# Side-chain replacements in an antibody Fv against the KorC repressor

Target, the bacterial KorC repressor protein: MIDVRPDCLLPADQGWQQPTPDEVRAVLKAADMTGGSASKFLGLSNTRVIRRWTGGDDQIPYSAWALLCAAAGLGNIWEHQNDDFSG

Starting Fv, with heavy (H:) and light (L:) chains each numbered sequentially: VH: EVKLVESGGGLVKLGGSLKLSCAASGFTFSKYAMSWVRQTPEKRLELVAAIYPGNGAIYYPDTVKGLFTISRDNAKNTLYLQMSRLKSEDTALYYCTRPFSTVPALGGLAYWGQGTSVTVSS VL: DIVLTQSTSSLSASLGDRVTITCRASQDISKYLSWYQQRPDGTVKLLIYYASKLYSGVPSRFSGSGSGTDYSLTITNLEQEDIATYFCQQSYSFYAPTFGGGTKLEIK

Folding the sequences together gives this model.
Amino acid sequence: MIDVRPDCLLPADQGWQQPTPDEVRAVLKAADMTGGSASKFLGLSNTRVIRRWTGGDDQIPYSAWALLCAAAGLGNIWEHQNDDFSG
Amino acid sequence: EVKLVESGGGLVKLGGSLKLSCAASGFTFSKYAMSWVRQTPEKRLELVAAIYPGNGAIYYPDTVKGLFTISRDNAKNTLYLQMSRLKSEDTALYYCTRPFSTVPALGGLAYWGQGTSVTVSS
Amino acid sequence: DIVLTQSTSSLSASLGDRVTITCRASQDISKYLSWYQQRPDGTVKLLIYYASKLYSGVPSRFSGSGSGTDYSLTITNLEQEDIATYFCQQSYSFYAPTFGGGTKLEIK
Repeated sequence: MIDVRPDCLLPADQGWQQPTPDEVRAVLKAADMTGGSASKFLGLSNTRVIRRWTGGDDQIPYSAWALLCAAAGLGNIWEHQNDDFSG
Repeated sequence: EVKLVESGGGLVKLGGSLKLSCAASGFTFSKYAMSWVRQTPEKRLELVAAIYPGNGAIYYPDTVKGLFTISRDNAKNTLYLQMSRLKSEDTALYYCTRPFSTVPALGGLAYWGQGTSVTVSS
Repeated sequence: DIVLTQSTSSLSASLGDRVTITCRASQDISKYLSWYQQRPDGTVKLLIYYASKLYSGVPSRFSGSGSGTDYSLTITNLEQEDIATYFCQQSYSFYAPTFGGGTKLEIK
């Protein structure tokens, strides 16, 4: 199971809650990512940024979080609540 | 159009095994969580297995943990439920279900198949 | 697991009535609650998600409300096709969703 609050899986402007460091680690594990593979996936130059998120020194930006959630199978959290997103 | 078609139900003896299938079409199967929901003769609904995309988490309630196995084949757009050591309380109509969104936390199982009946006899 | 209680298992009403079906959760589920209609032929339709959001194609005479532990489904101007059993379901624990016991609606 991925231990992430559902409020962390909302669109950025519709009540999204900042995940905890534990929730970031849970999503990385669910996506089968190391700090190295996550930095490559996100286009980051080094893994220090990832360690700062998982260590609690920095808050993860919504865009990085959303990409990790998609990779973890939690869906495209930026999409609207309707089942016909673009019509 | 989204379509879910279950198959593989039938009559089976106590302690027996049965494998259910759900053929899915009309959507990008690999992006959605999928689940099996059963309805007992008393008309109660119970989720018995869920599987998520990717390396996706698998969930079973305690009532079937270690007895049922959910799996998916994304190449065939097919969801499976392997049931083992079947008991009389496993008698039910088994539905294949999909949420309305790729974000399963939003809830809302918008698509249900017709169901496949499993009867466990002594 | 989060237990959902629909305290009324069966209710009778007349065409044109307003009916309200309740669902109580064993803990705060923060509006992560859906409502389903199951018709006598066994077909299941999603009516409401996130406590109050009407799913695409569902008539506006259906509405949902609630927060915390207490939720309800309201049907106004009751029609013959509304004969069904109504189930609530929580997705707050989205890896372990659970259903209420159902409320069977009959037309007098």

All structures and binding effects described here come from computation, not from measurement.

## The heavy-chain loops CDR-H2 and CDR-H3

The first candidate, H:p.Ala57Leu in CDR-H2, is predicted to leave binding about the same. The alanine only grazes target Met1 and Ile2, whereas the leucine rests against target Ala30. H:Asn55 gains a hydrogen bond to the Ala30 backbone, and H:Leu106 and L:Tyr50 meet target Phe85. These additions bring no clear advantage, so the starting design remains the reference, the best design so far against which each candidate is compared.

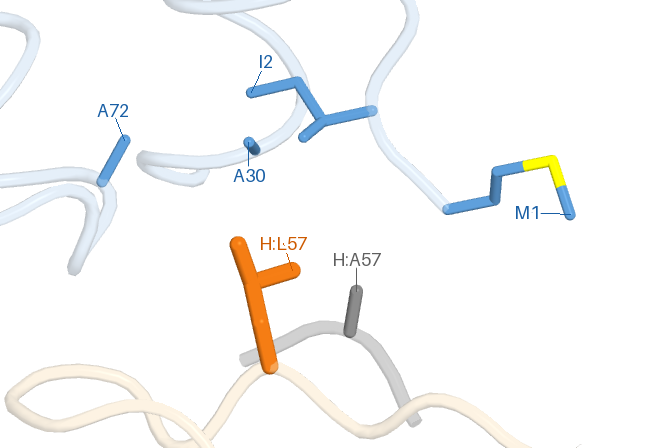
H:p.Ala57Leu, with the old side chain in gray, the new one in orange, and target Met1, Ile2, Ala30 and Ala72 in blue. Only one of the repeated predictions is pictured each time, with dashes for its possible hydrogen bonds; the text follows the consensus of the predictions, so the two can differ.

In CDR-H3, H:p.Ala105Leu is predicted to weaken binding greatly. The alanine's methyl group sits against target Pro6 and Leu9. With leucine, the complex cannot be modelled reliably, so its contacts are unknown. A plausible inference is that the space is too tight for a larger, branched side chain. The alanine stays.

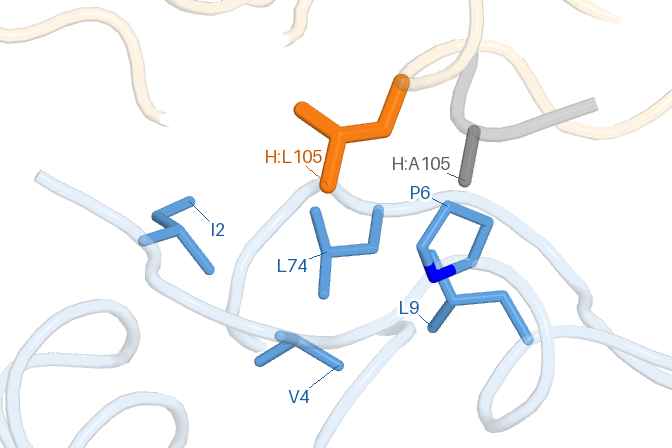
H:p.Ala105Leu beside target Ile2, Val4, Pro6, Leu9 and Leu74.

At the next position in the loop, H:p.Leu106Arg is predicted to strengthen binding. Leucine simply lies against target Gln81. Arginine keeps that contact, adds packing with target Pro11 and forms hydrogen bonds to the backbone of target Leu9, Ile77 and Glu79. Its long side chain ends in a guanidinium group that can donate to several carbonyl oxygens at once, which probably lets it bridge segments far apart in the KorC sequence. This candidate becomes the reference.

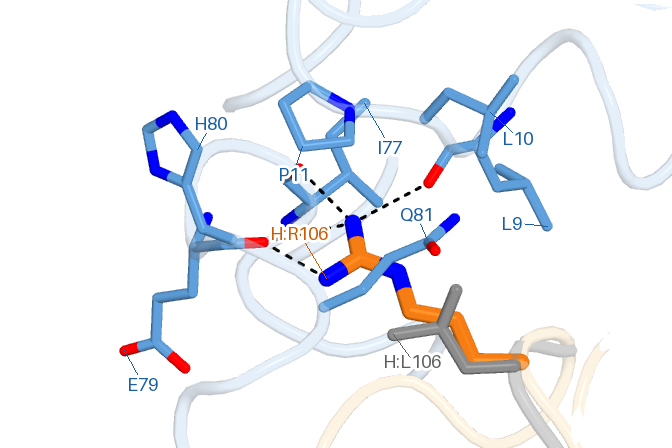
H:p.Leu106Arg among target Leu9, Pro11, Ile77, Glu79 and Gln81.

Much weaker binding is predicted for H:p.Val103Tyr, also in CDR-H3. The compact valine fits against the target loop at Gly75, Asn76 and Ile77, while the tyrosine candidate yields no dependable arrangement of the complex. The ring may be too bulky to lie so close to the target backbone, although no trustworthy structure is available to confirm this. Valine is retained.

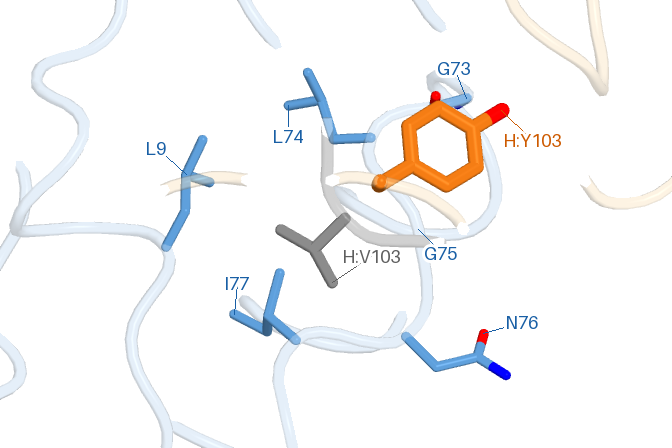
H:p.Val103Tyr laid onto the reference pose, near target Leu74, Gly75, Asn76 and Ile77.

Returning to position 106, H:p.Arg106Gln is predicted to weaken binding. Glutamine only brushes target Leu9, giving up arginine's hydrogen bonds to the target backbone and its packing with Pro11 and Gln81. Polarity alone seems insufficient: an amide can donate hydrogen bonds, but this side chain is shorter and uncharged. The reference keeps its arginine.

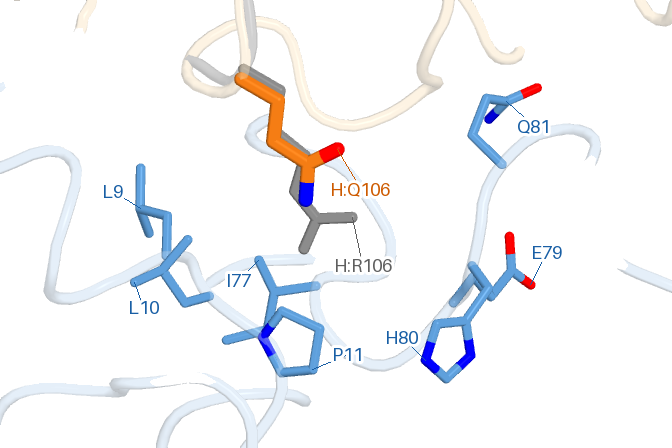
H:p.Arg106Gln with target Leu9, Pro11, Ile77, Glu79 and Gln81.

## The light-chain loops CDR-L1 and CDR-L2

The CDR-L2 replacement L:p.Tyr55Phe makes no clear difference to predicted binding. Neither ring holds a lasting contact with KorC, so the missing hydroxyl presumably has little role at the interface. Elsewhere, H:Arg106 loses its packing with target Gln81 at no evident cost. The replacement is not carried forward.

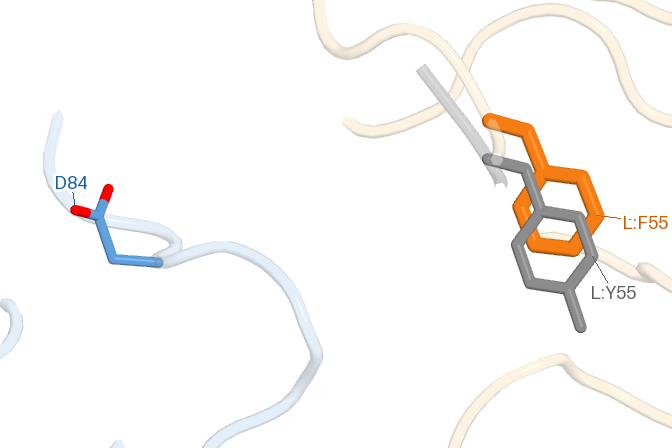
L:p.Tyr55Phe, shown with target Asp84.

In CDR-L1, L:p.Tyr32Pro is predicted to weaken binding. Tyrosine lies against target Pro6 and Asp7 and hydrogen-bonds to both the side chain and the backbone of Asp7. Proline, which has no hydrogen-bond donor, keeps only the Pro6 contact.

The Fv also shifts. L:Tyr49 gains a hydrogen bond to target Gln81 and L:Tyr50 engages target Asp7 and Leu10, but CDR-H3 loses packing with target Leu9, Leu74 and Gln81. The gains apparently fail to cover the losses, and the reference stands.

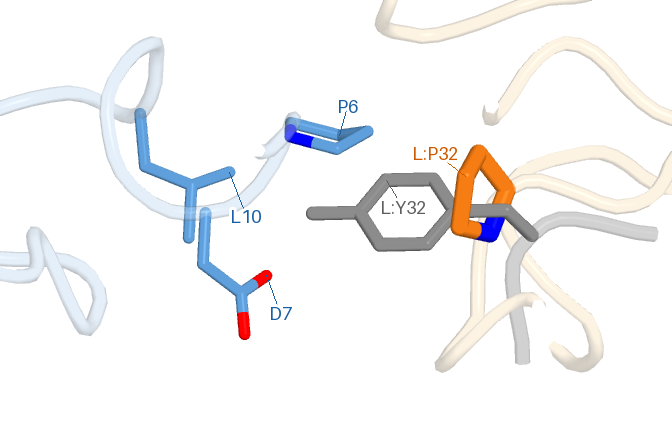
L:p.Tyr32Pro next to target Pro6, Asp7 and Leu10.

With L:p.Lys53Arg in CDR-L2, predicted binding is essentially unchanged. Lysine scarcely reaches target Gln81, while arginine leans on target Phe85. The positive charge is conserved and the new packing seems to add little, so lysine remains.

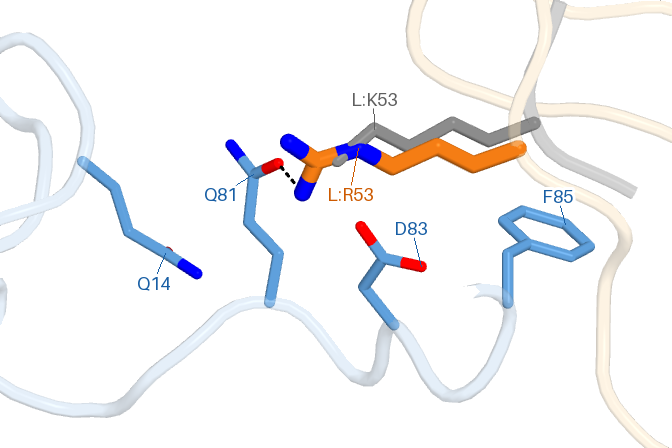
L:p.Lys53Arg with target Gln14, Gln81, Asp83 and Phe85.

Another replacement at position 32, L:p.Tyr32Trp, is predicted to strengthen binding. Tryptophan preserves the packing with target Pro6 and Asp7 and a hydrogen bond to the Asp7 side chain. It gives up the bond to the Asp7 backbone but extends to target Leu10 and Phe85. The indole probably suits this site because it covers more nonpolar surface than tyrosine and, unlike proline, still offers a donor.

The Fv settles differently as well. H:Phe100 meets target Asp83 and L:Ser30 hydrogen-bonds to target Asp7, while CDR-H3 loses packing with target Leu74, Asn76 and Gln81. This candidate is the new reference.

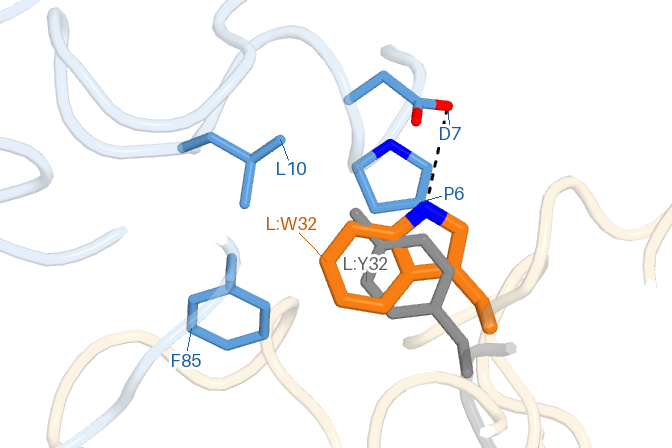
L:p.Tyr32Trp beside target Pro6, Asp7, Leu10 and Phe85.

## CDR-H3, CDR-L3 and the ends of the target chain

H:p.Arg106Ile in CDR-H3 is predicted to weaken binding. In the current reference, arginine bonds to the backbone of target Leu9, Ile77 and Glu79, lies against Pro11 and Phe85, and forms a salt bridge with Asp83. Isoleucine offers only packing, with target Leu10, Gln81 and Phe85.

As the Fv moves, H:Pro104 regains target Leu74 and L:Lys53 bonds to the backbone of target Asp84, but the contacts of H:Phe100 and L:Ser30 disappear. Together with leucine and glutamine, this result suggests that the site rewards reach, charge and hydrogen bonding in combination. Arginine is kept.

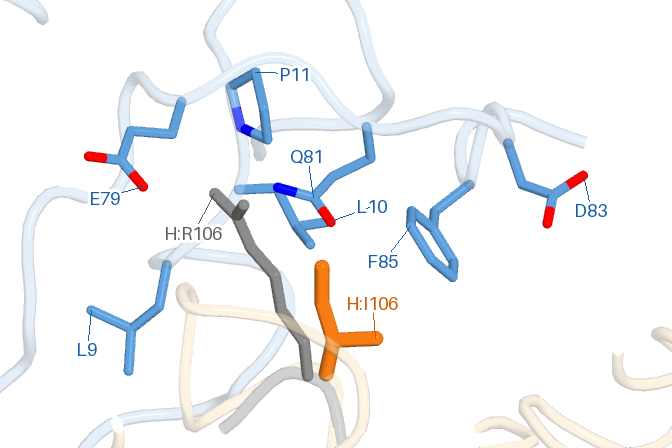
H:p.Arg106Ile among target Leu9, Leu10, Pro11, Glu79, Gln81, Asp83 and Phe85.

Little change in binding is predicted for L:p.Tyr95His in CDR-L3. Tyrosine touches target Met1, while histidine also contacts target Ile2 and hydrogen-bonds to its backbone. L:Tyr49 additionally picks up target Asp83. The contacts do not explain why these gains bring no benefit, and the tyrosine stays.

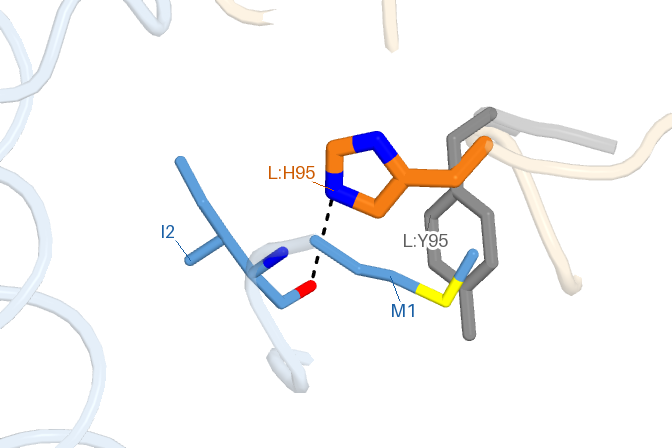
L:p.Tyr95His next to target Met1 and Ile2.

Back in CDR-H3, H:p.Phe100Lys is predicted to strengthen binding. Phenylalanine places a nonpolar ring against target Asp83, whereas lysine forms a salt bridge with it. Nearby, H:Ser101 gains packing with target Gln81 and a hydrogen bond to Asp83, and L:Lys53 forms a salt bridge with target Asp84, although H:Arg106 loses its bond to the target Leu9 backbone. A better charge match to the acidic C-terminal segment is the likely explanation. The lysine joins the reference.

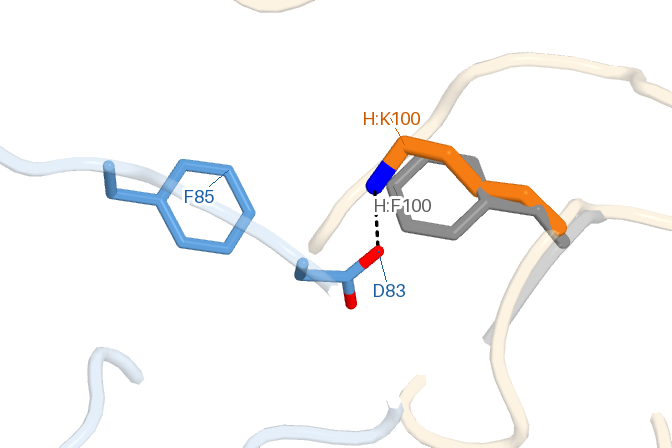
H:p.Phe100Lys with target Asp83 and Phe85.

Predicted binding holds steady with L:p.Ser91Thr in CDR-L3. Serine and threonine both make only glancing contact with target Pro6, so the added methyl group appears to find nothing useful to cover. The reference is unchanged.

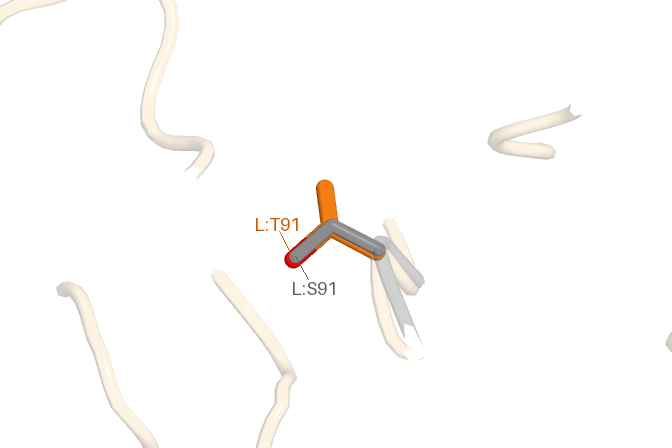
L:p.Ser91Thr, with no target residue close enough to be drawn.

Further along CDR-L3, L:p.Phe94Ile is predicted to weaken binding. The phenyl ring spans a hydrophobic patch of target Val4, Pro6, Leu9 and Leu74, of which isoleucine reaches only Pro6. H:Arg106 recovers its bond to the target Leu9 backbone, but L:Ser30 lets go of target Asp7 and L:Lys53 loses its packing and salt bridge with target Asp84. Isoleucine seems to surrender most of the patch without making new interactions of its own, and it is not adopted.

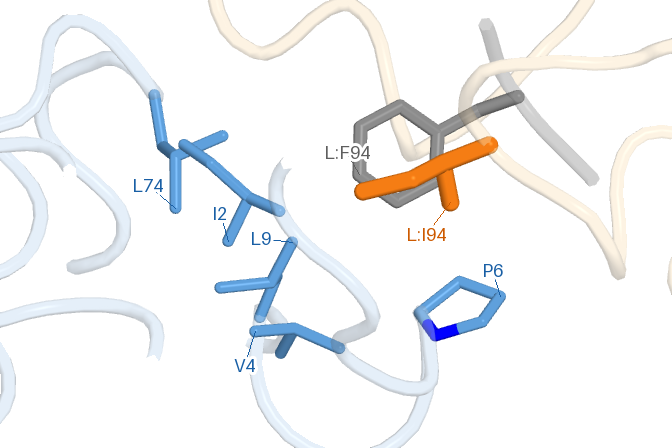
L:p.Phe94Ile beside target Ile2, Val4, Pro6, Leu9 and Leu74.

At the same position, L:p.Phe94Thr is predicted to leave binding about the same. Threonine also forfeits the ring's packing, but it hydrogen-bonds to the backbone of target Val4, and its own backbone bonds to target Asp3. H:Tyr52 and H:Pro53 gain contact with target Leu74 and Gly73, respectively. H:Ser101 trades its earlier contacts for a hydrogen bond to target Gln81, while the H:Thr102 backbone loses its bond to that residue. The new interactions may supply the compensation that isoleucine lacks. With no net gain, phenylalanine is retained.

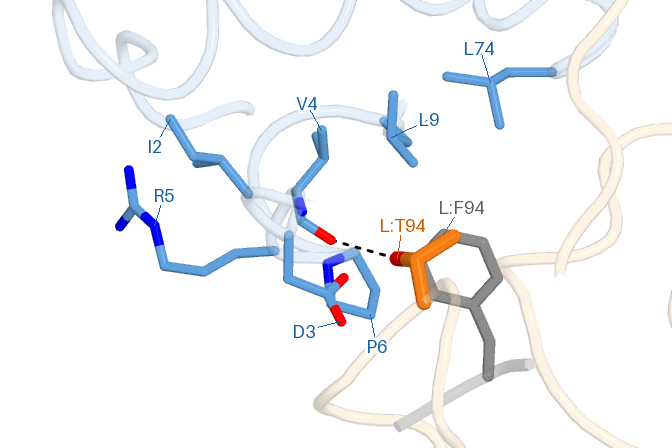
L:p.Phe94Thr among target Asp3, Val4, Pro6, Leu9 and Leu74.

## The whole interface

The best design overall combines H:p.Leu106Arg, L:p.Tyr32Trp and H:p.Phe100Lys. It is predicted to bind far more strongly than the starting Fv, and its interface is modelled with confidence.

Final Fv: VH: EVKLVESGGGLVKLGGSLKLSCAASGFTFSKYAMSWVRQTPEKRLELVAAIYPGNGAIYYPDTVKGLFTISRDNAKNTLYLQMSRLKSEDTALYYCTRPKSTVPARGGLAYWGQGTSVTVSS VL: DIVLTQSTSSLSASLGDRVTITCRASQDISKWLSWYQQRPDGTVKLLIYYASKLYSGVPSRFSGSGSGTDYSLTITNLEQEDIATYFCQQSYSFYAPTFGGGTKLEIK

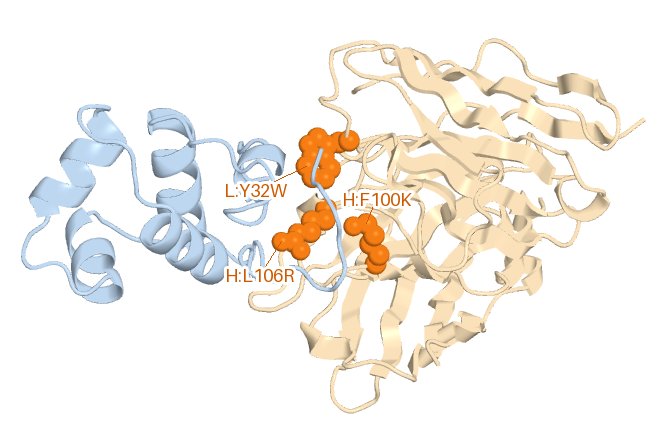
The final complex, with KorC in pale blue, the Fv in pale orange and the side chains that differ from the start as orange spheres.

The predictions favor long, positively charged side chains facing the acidic C-terminal segment of KorC. H:Lys100 and H:Arg106 pair with target Asp83, and L:Lys53 pairs with target Asp84, while H:Ser101 and H:Thr102 add hydrogen bonds to target Asp83 and Gln81. At heavy-chain position 106, arginine is preferred over leucine, isoleucine and glutamine, probably in part because it also grips the target backbone, at Ile77, Glu79 and His80 in the final model.

Toward the target's N-terminus, the predictions favor broad aromatic surfaces. Light-chain position 32 does best with tryptophan, which covers target Pro6, Leu10 and Phe85 while hydrogen-bonding to Asp7. L:Phe94 covers the patch at target Val4, Pro6, Leu9 and Leu74, although a hydrogen-bonding threonine does about as well. Where CDR-H3 meets target Pro6, Leu9 and Ile77, the compact, nonpolar H:Ala105 and H:Val103 are preferred.

The predictions argue most strongly against added bulk at those compact positions, and also against removing the arginine or trading the rings at light-chain positions 32 and 94 for smaller, purely aliphatic side chains. The replacements tried at H:Ala57, L:Lys53, L:Tyr55, L:Ser91 and L:Tyr95 leave predicted binding about level, even where they add contacts.